Nanobody substitutions against a bacterial XRE-family helix-turn-helix domain

A glutamate near the end of a helix, flanked by another glutamate and a leucine, marked the site studied here. It belonged to the XRE-family helix-turn-helix domain of a bacterial DNA-binding transcriptional regulator, and the binder was a 120-residue nanobody. All structures and outcomes were computed predictions, and none was confirmed by experiment.

Target sequence: MPASSNLTLFGKTVRRLREELGYSQEELAERAGLHRNYVGGVERGERNIALDNIVKLAKALSVRSRDLFQSLP

Starting nanobody: QVQLQESGGGLVQPGGSLRLSCAASGFTFSKSNMYWVRQAPEKGLEWVSTIRYDGNIIYYKDSVKGRFTVSRDNAKNTLYLQMNSLKPEDAAQYYCATGAFGFLRGIAYRGQGTQVTVSS

Here is the predicted structure of the unmutated complex.
Amino acid sequence: MPASSNLTLFGKTVRRLREELGYSQEELAERAGLHRNYVGGVERGERNIALDNIVKLAKALSVRSRDLFQSLP
Amino acid sequence: QVQLQESGGGLVQPGGSLRLSCAASGFTFSKSNMYWVRQAPEKGLEWVSTIRYDGNIIYYKDSVKGRFTVSRDNAKNTLYLQMNSLKPEDAAQYYCATGAFGFLRGIAYRGQGTQVTVSS
């Protein structure tokens, strides 16, 4: 299986959690201390995510970091 | 204390429509994001829609986009869900909710629910 399918699954989880909370990508980026373009790329599975950014996203989404991995093997 | 009361459920044929209402009290409705969630028998809670406190940001679960419309009337402290083109898979107990920070961490407040049944 290509590595990009893991990034796509991860990105879909980030998008779902963001939408459930009612945040735009810009609002999530602001809360996480990231650029909007970075958040967009993560959600589309186009970026391989550094650990610190995973932690920032989890905090901004009010979840534990492990919750972002629910769809991965 | 937070109170949420759903109404408007019922039995419809596939392709039919229903409009659900949620009467809210005990909190500042106009400053609260609101959610619709549903639960089919022996299944977990499923997120359906989120509407921001001002009504300007709305998101839907992919399977209901184009068929469901959430709205709110902040003057009446009421949340609505217009459900069109109903399918058997939409049958569930529907709840309005607030205070949630994602389903992975749970929902803080929800009502008693209203049943939607879709049968041929």

Numbering runs sequentially along each chain and follows no antibody scheme. In the starting model that glutamate, target E20, lay against the binder's framework residue W47 and CDR2 residue T50. Also in CDR2, Y59 reached the end of the same target helix, and R52 formed a salt bridge with target E27. In CDR3, L104 and R105 rested on a neighboring surface that included target L17 and V63. Each variant was made from the baseline, meaning the best design so far, and compared with it.

1. The predicted interaction between the target and the Y59→N variant suffered. In CDR2, the tyrosine had lain against target E19, G22 and Y23 while hydrogen bonding to R18 and the Y23 backbone. With asparagine, the binder could not be placed reliably on the target. Asparagine can also form hydrogen bonds, but it probably lacked the reach and flat surface of the ring.

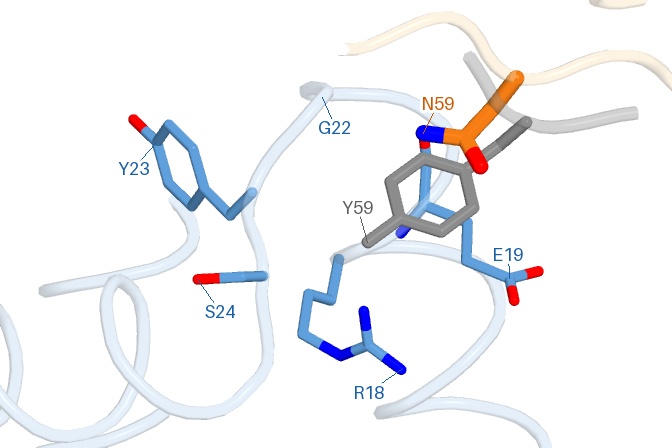
Binder Y59→N beside target R18, E19, G22 and Y23, with the old side chain in gray, the new one in orange and target residues in blue. The close-ups each come from a single predicted structure, whose polar contacts are dashed; the discussion ignores those that don't recur across predictions.

2. The substitution F101→Y was made in CDR3, and the computed outcome for binding was no change. Both rings only grazed target L21, so the added hydroxyl apparently found no useful partner. The baseline kept its phenylalanine.

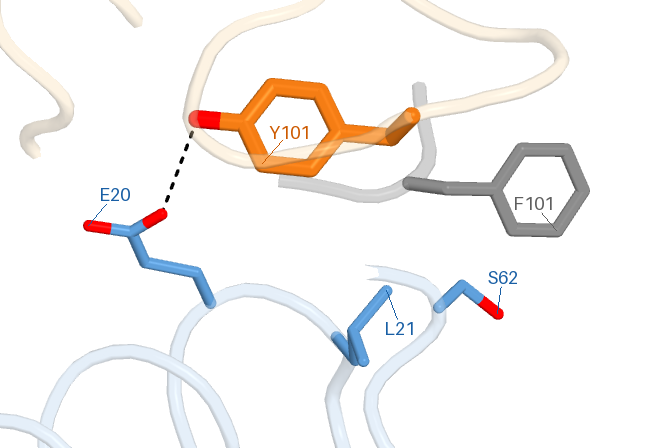
Binder F101→Y near target E20, L21 and S62.

3. L104→Q, also in CDR3, was modelled as a probably neutral change. Leucine had rested against target L17, D67 and Q70, whereas glutamine touched L17 and V63 and hydrogen bonded to Q70. This partly polar surface seemed to accept either chemistry, and the leucine stayed.

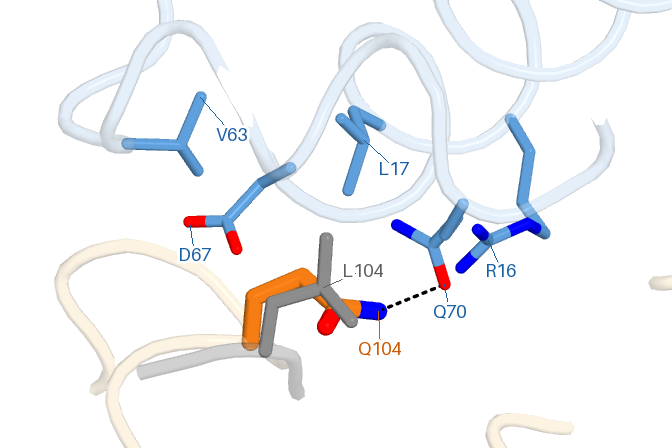
Binder L104→Q among target L17, V63, D67 and Q70.

4. Carrying G102→V, the binder was unchanged in predicted binding relative to the baseline. This CDR3 glycine had only brushed target E20, while valine settled against target L21. A new hydrophobic contact was therefore not enough in itself, and the substitution was set aside.

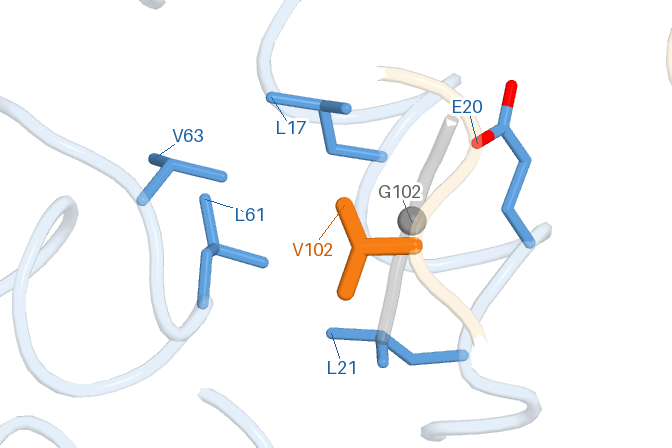
Binder G102→V with target L17, E20, L21, L61 and V63.

5. T50→K yielded a binder expected to grip the target less firmly than the baseline. The CDR2 threonine had sat against target E20 and hydrogen bonded to its backbone, and the lysine variant gave no dependable binding geometry. A positive charge looks attractive beside glutamates, but such a long side chain probably did not fit here.

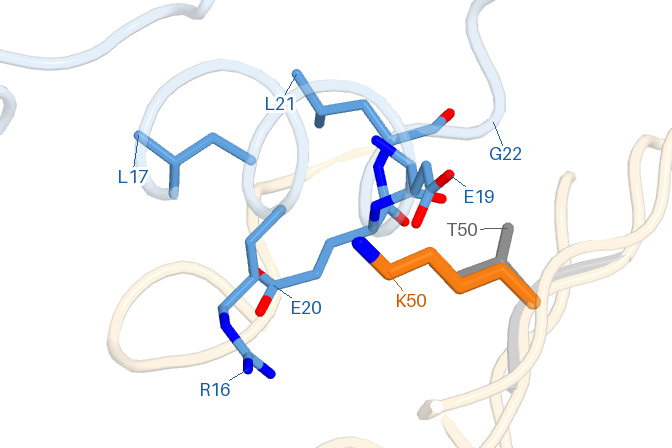
Binder T50→K, laid onto the baseline pose, near target E19, E20 and L21.

6. The Y59→R variant was predicted to bind less avidly than the baseline. As with asparagine, no convincing complex emerged once the tyrosine was gone. Arginine has ample length, so reach alone seemed insufficient: the ring's fit over target E19, G22 and Y23 probably mattered, and target R18 may also have repelled the new charge.

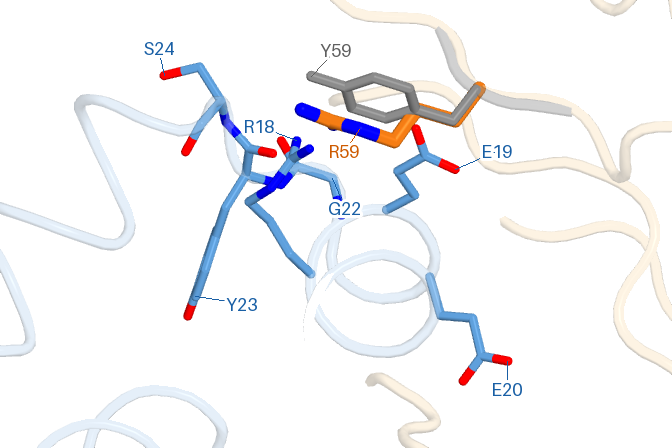
Binder Y59→R, laid onto the baseline pose, beside target R18, E19, G22 and Y23.

7. The modelled interaction between the target and the T28→D variant was unaffected. Neither threonine nor aspartate at this CDR1 position made lasting contact with the target, so the added charge was presumably too remote to matter.

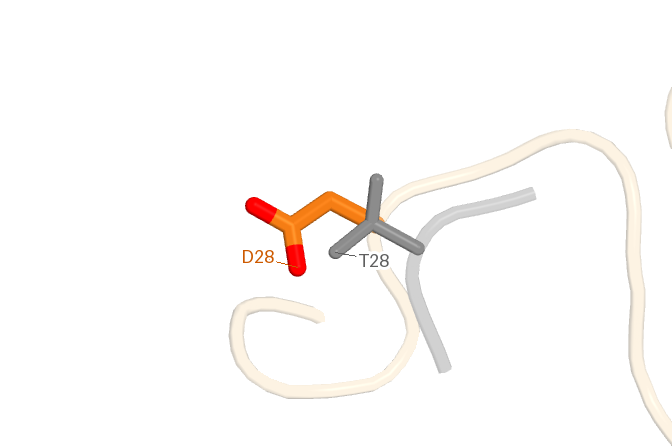
Binder T28→D, with no target residue close enough to be drawn.

8. The substitution F101→A was made in CDR3, and predicted binding stayed about the same. Phenylalanine had skimmed target L21, and alanine skimmed L21 and S62. Together with the tyrosine variant, this suggested that the ring contributed little. The starting design remained the baseline.

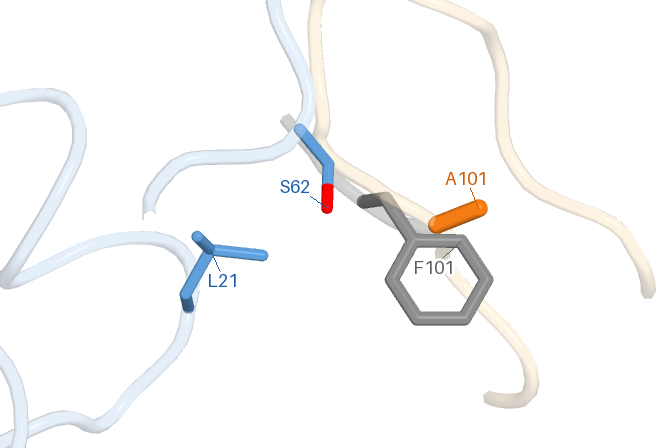
Binder F101→A near target L21 and S62.

9. F103→I was modelled as probably giving a better binder. The CDR3 phenylalanine had hardly reached target E20, whereas isoleucine packed against it. Elsewhere, binder R52 came to lie on target G22 and hydrogen bonded to its backbone. The smaller, branched side chain may have let the nanobody sit closer to the helix end. This variant became the baseline.

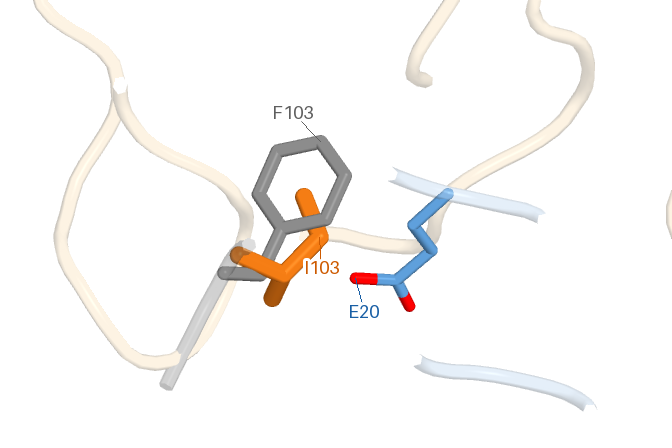
Binder F103→I beside target E20.

10. Carrying G102→P, the binder was improved in computed binding over the new baseline. Glycine had made no steady contact there, but proline nestled against target L17, L21 and V63, and the backbone of binder I103 gained a hydrogen bond to target E20. Proline offers a compact nonpolar ring and restricts the backbone, so it may have both filled this hydrophobic patch and steadied CDR3. It was carried forward with I103.

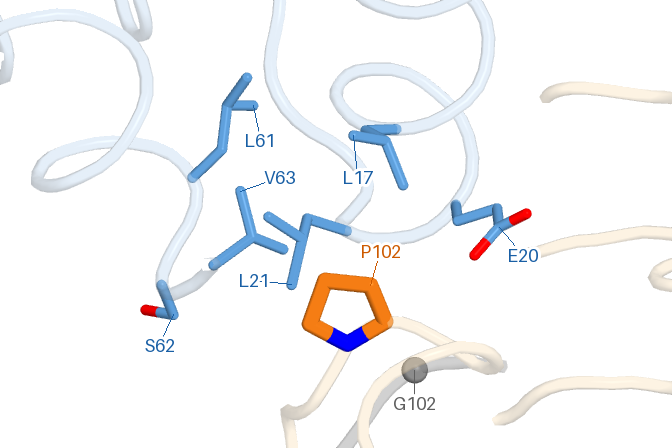
Binder G102→P among target L17, E20, L21 and V63.

11. The predicted interaction between the target and the P102→A variant suffered greatly. Alanine held none of proline's contacts with target L17, L21 and V63, and binder L104 exchanged its contact with target V63 for one with Q70. A methyl group apparently could replace neither the ring's surface nor its hold on the loop, so proline stayed.

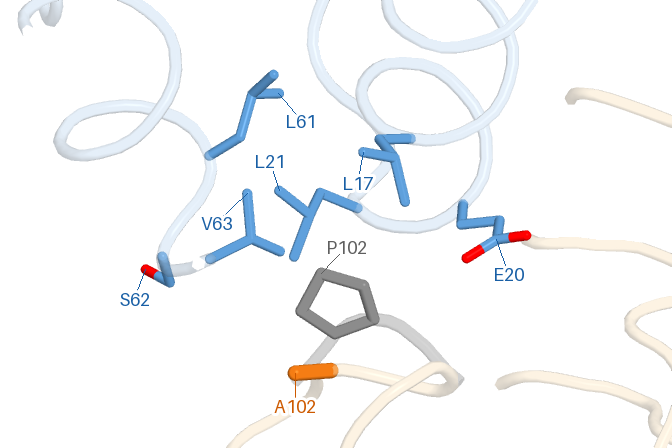
Binder P102→A with target L17, L21, L61 and V63.

12. The substitution Y35→R was made in CDR1, and the computed outcome for binding was an improvement. Tyrosine had made only glancing contact with target E20, while arginine hydrogen bonded to its backbone. Binder I57 also gained packing on target S24, and the backbone of binder A100 hydrogen bonded to target S62. Carbonyls left exposed at the end of a helix are natural partners for arginine, which may explain the gain. R35 joined P102 and I103 in the baseline.

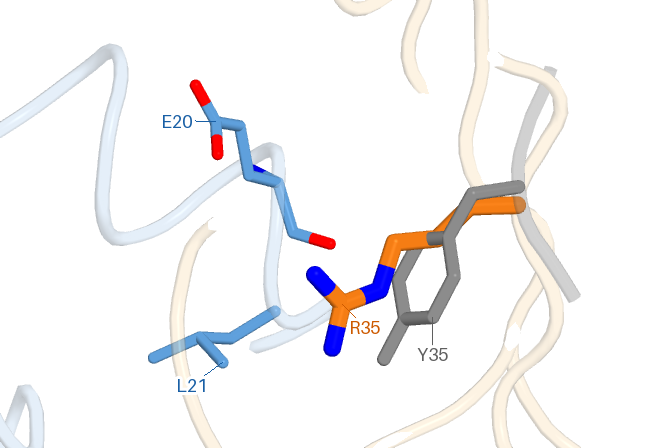
Binder Y35→R beside target E20 and L21.

13. R105→Y yielded a binder expected to grip the target about as firmly as the baseline. The CDR3 arginine had leaned on target V63 and hydrogen bonded to the S62 backbone, whereas tyrosine hydrogen bonded to target D67. Binder F101 gained packing on target S62, and binder L104 lost it on target L17. These trades seemed to cancel, and arginine was retained.

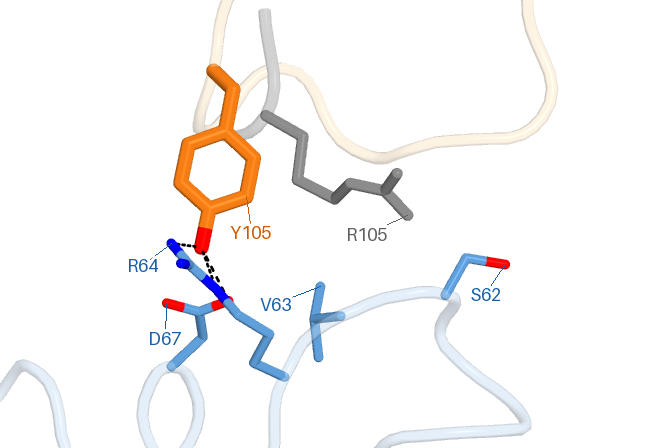
Binder R105→Y near target S62, V63, R64 and D67.

14. The P102→V variant was predicted to bind less avidly than the baseline. Valine still met target L17 and L21 but touched E20 in place of V63. Binder A100 and R105 lost their hydrogen bonds to target S62, and R105 instead formed a salt bridge with target D67 while pressing against the like-charged R64. Since valine had earlier been no better than glycine, proline's shape probably mattered beyond its hydrophobicity.

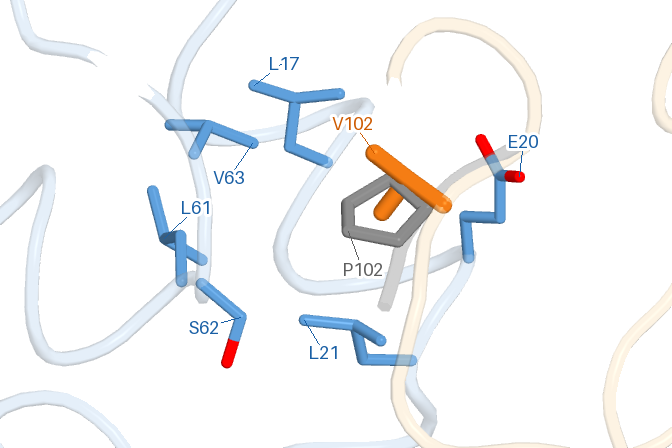
Binder P102→V among target L17, E20, L21, S62 and V63.

15. The modelled interaction between the target and the P102→A variant, now made with R35 present, suffered. Alanine only grazed the patch around target L17, L21 and V63. Binder R35 lost its hydrogen bond to target E20, binder A100 and R105 lost theirs to target S62, and R105 moved against the positive target R64. Such scattered losses suggested that proline helped position much of the interface, and it was kept.

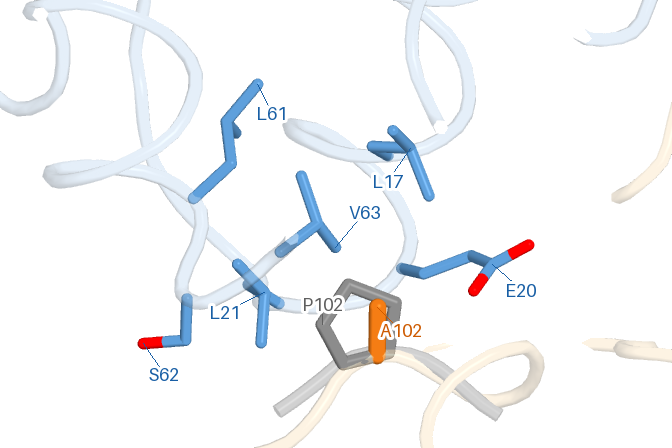
Binder P102→A near target L17, E20, L21, S62 and V63.

16. The substitution T50→R was made in CDR2, and the predicted outcome for binding was a steep decline. In this baseline, threonine had packed against target E20 and hydrogen bonded to the backbones of E19 and E20. The arginine variant had no trustworthy placement on the target. As with lysine, a long cationic side chain probably crowded a close contact, and the baseline stood.

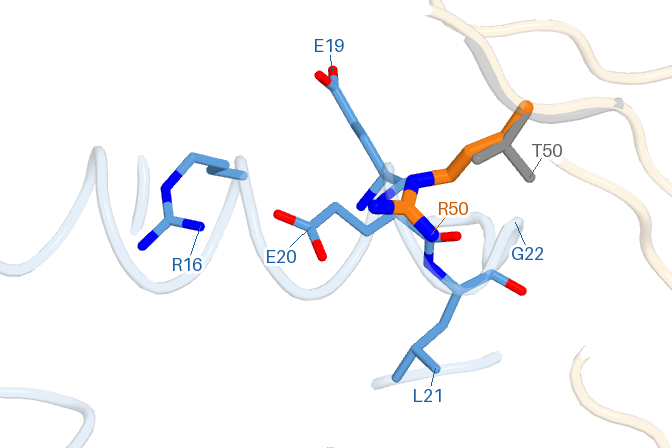
Binder T50→R, laid onto the baseline pose, near target E19, E20 and L21.

The best design overall was variant 12, which carried Y35→R/G102→P/F103→I. It was predicted to bind far better than the starting nanobody, although confidence in its modelled interface was only moderate.

Final nanobody: QVQLQESGGGLVQPGGSLRLSCAASGFTFSKSNMRWVRQAPEKGLEWVSTIRYDGNIIYYKDSVKGRFTVSRDNAKNTLYLQMNSLKPEDAAQYYCATGAFPILRGIAYRGQGTQVTVSS

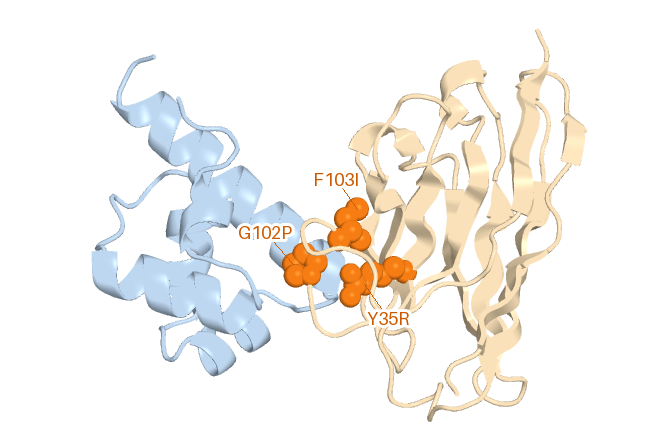
The whole final complex, with the target in pale blue, the binder in pale orange and the side chains that differ from the start as orange spheres.

Taken together, the predictions favored a binder that hydrogen bonded to the target backbone from E19 to Y23, where a helix gave way to a loop. On the binder, this meant a small hydroxyl-bearing threonine at 50, tyrosine's ring and hydroxyl at 59, and arginine at 35. Binder N33, W47 and I57 added contacts in this region but were never varied. The predictions also favored proline at binder position 102, set against target L17, L21 and V63, followed by isoleucine rather than phenylalanine at 103. Binder positions 28, 101, 104 and 105 tolerated the substitutions tried without benefiting from them.

The models disfavored lysine or arginine at binder position 50, asparagine or arginine at 59, and alanine or valine in place of the proline at 102. Although the site carried glutamates, added positive charge improved predicted binding only at position 35, so a side chain's fit against the target backbone appeared to be a better guide than its charge alone.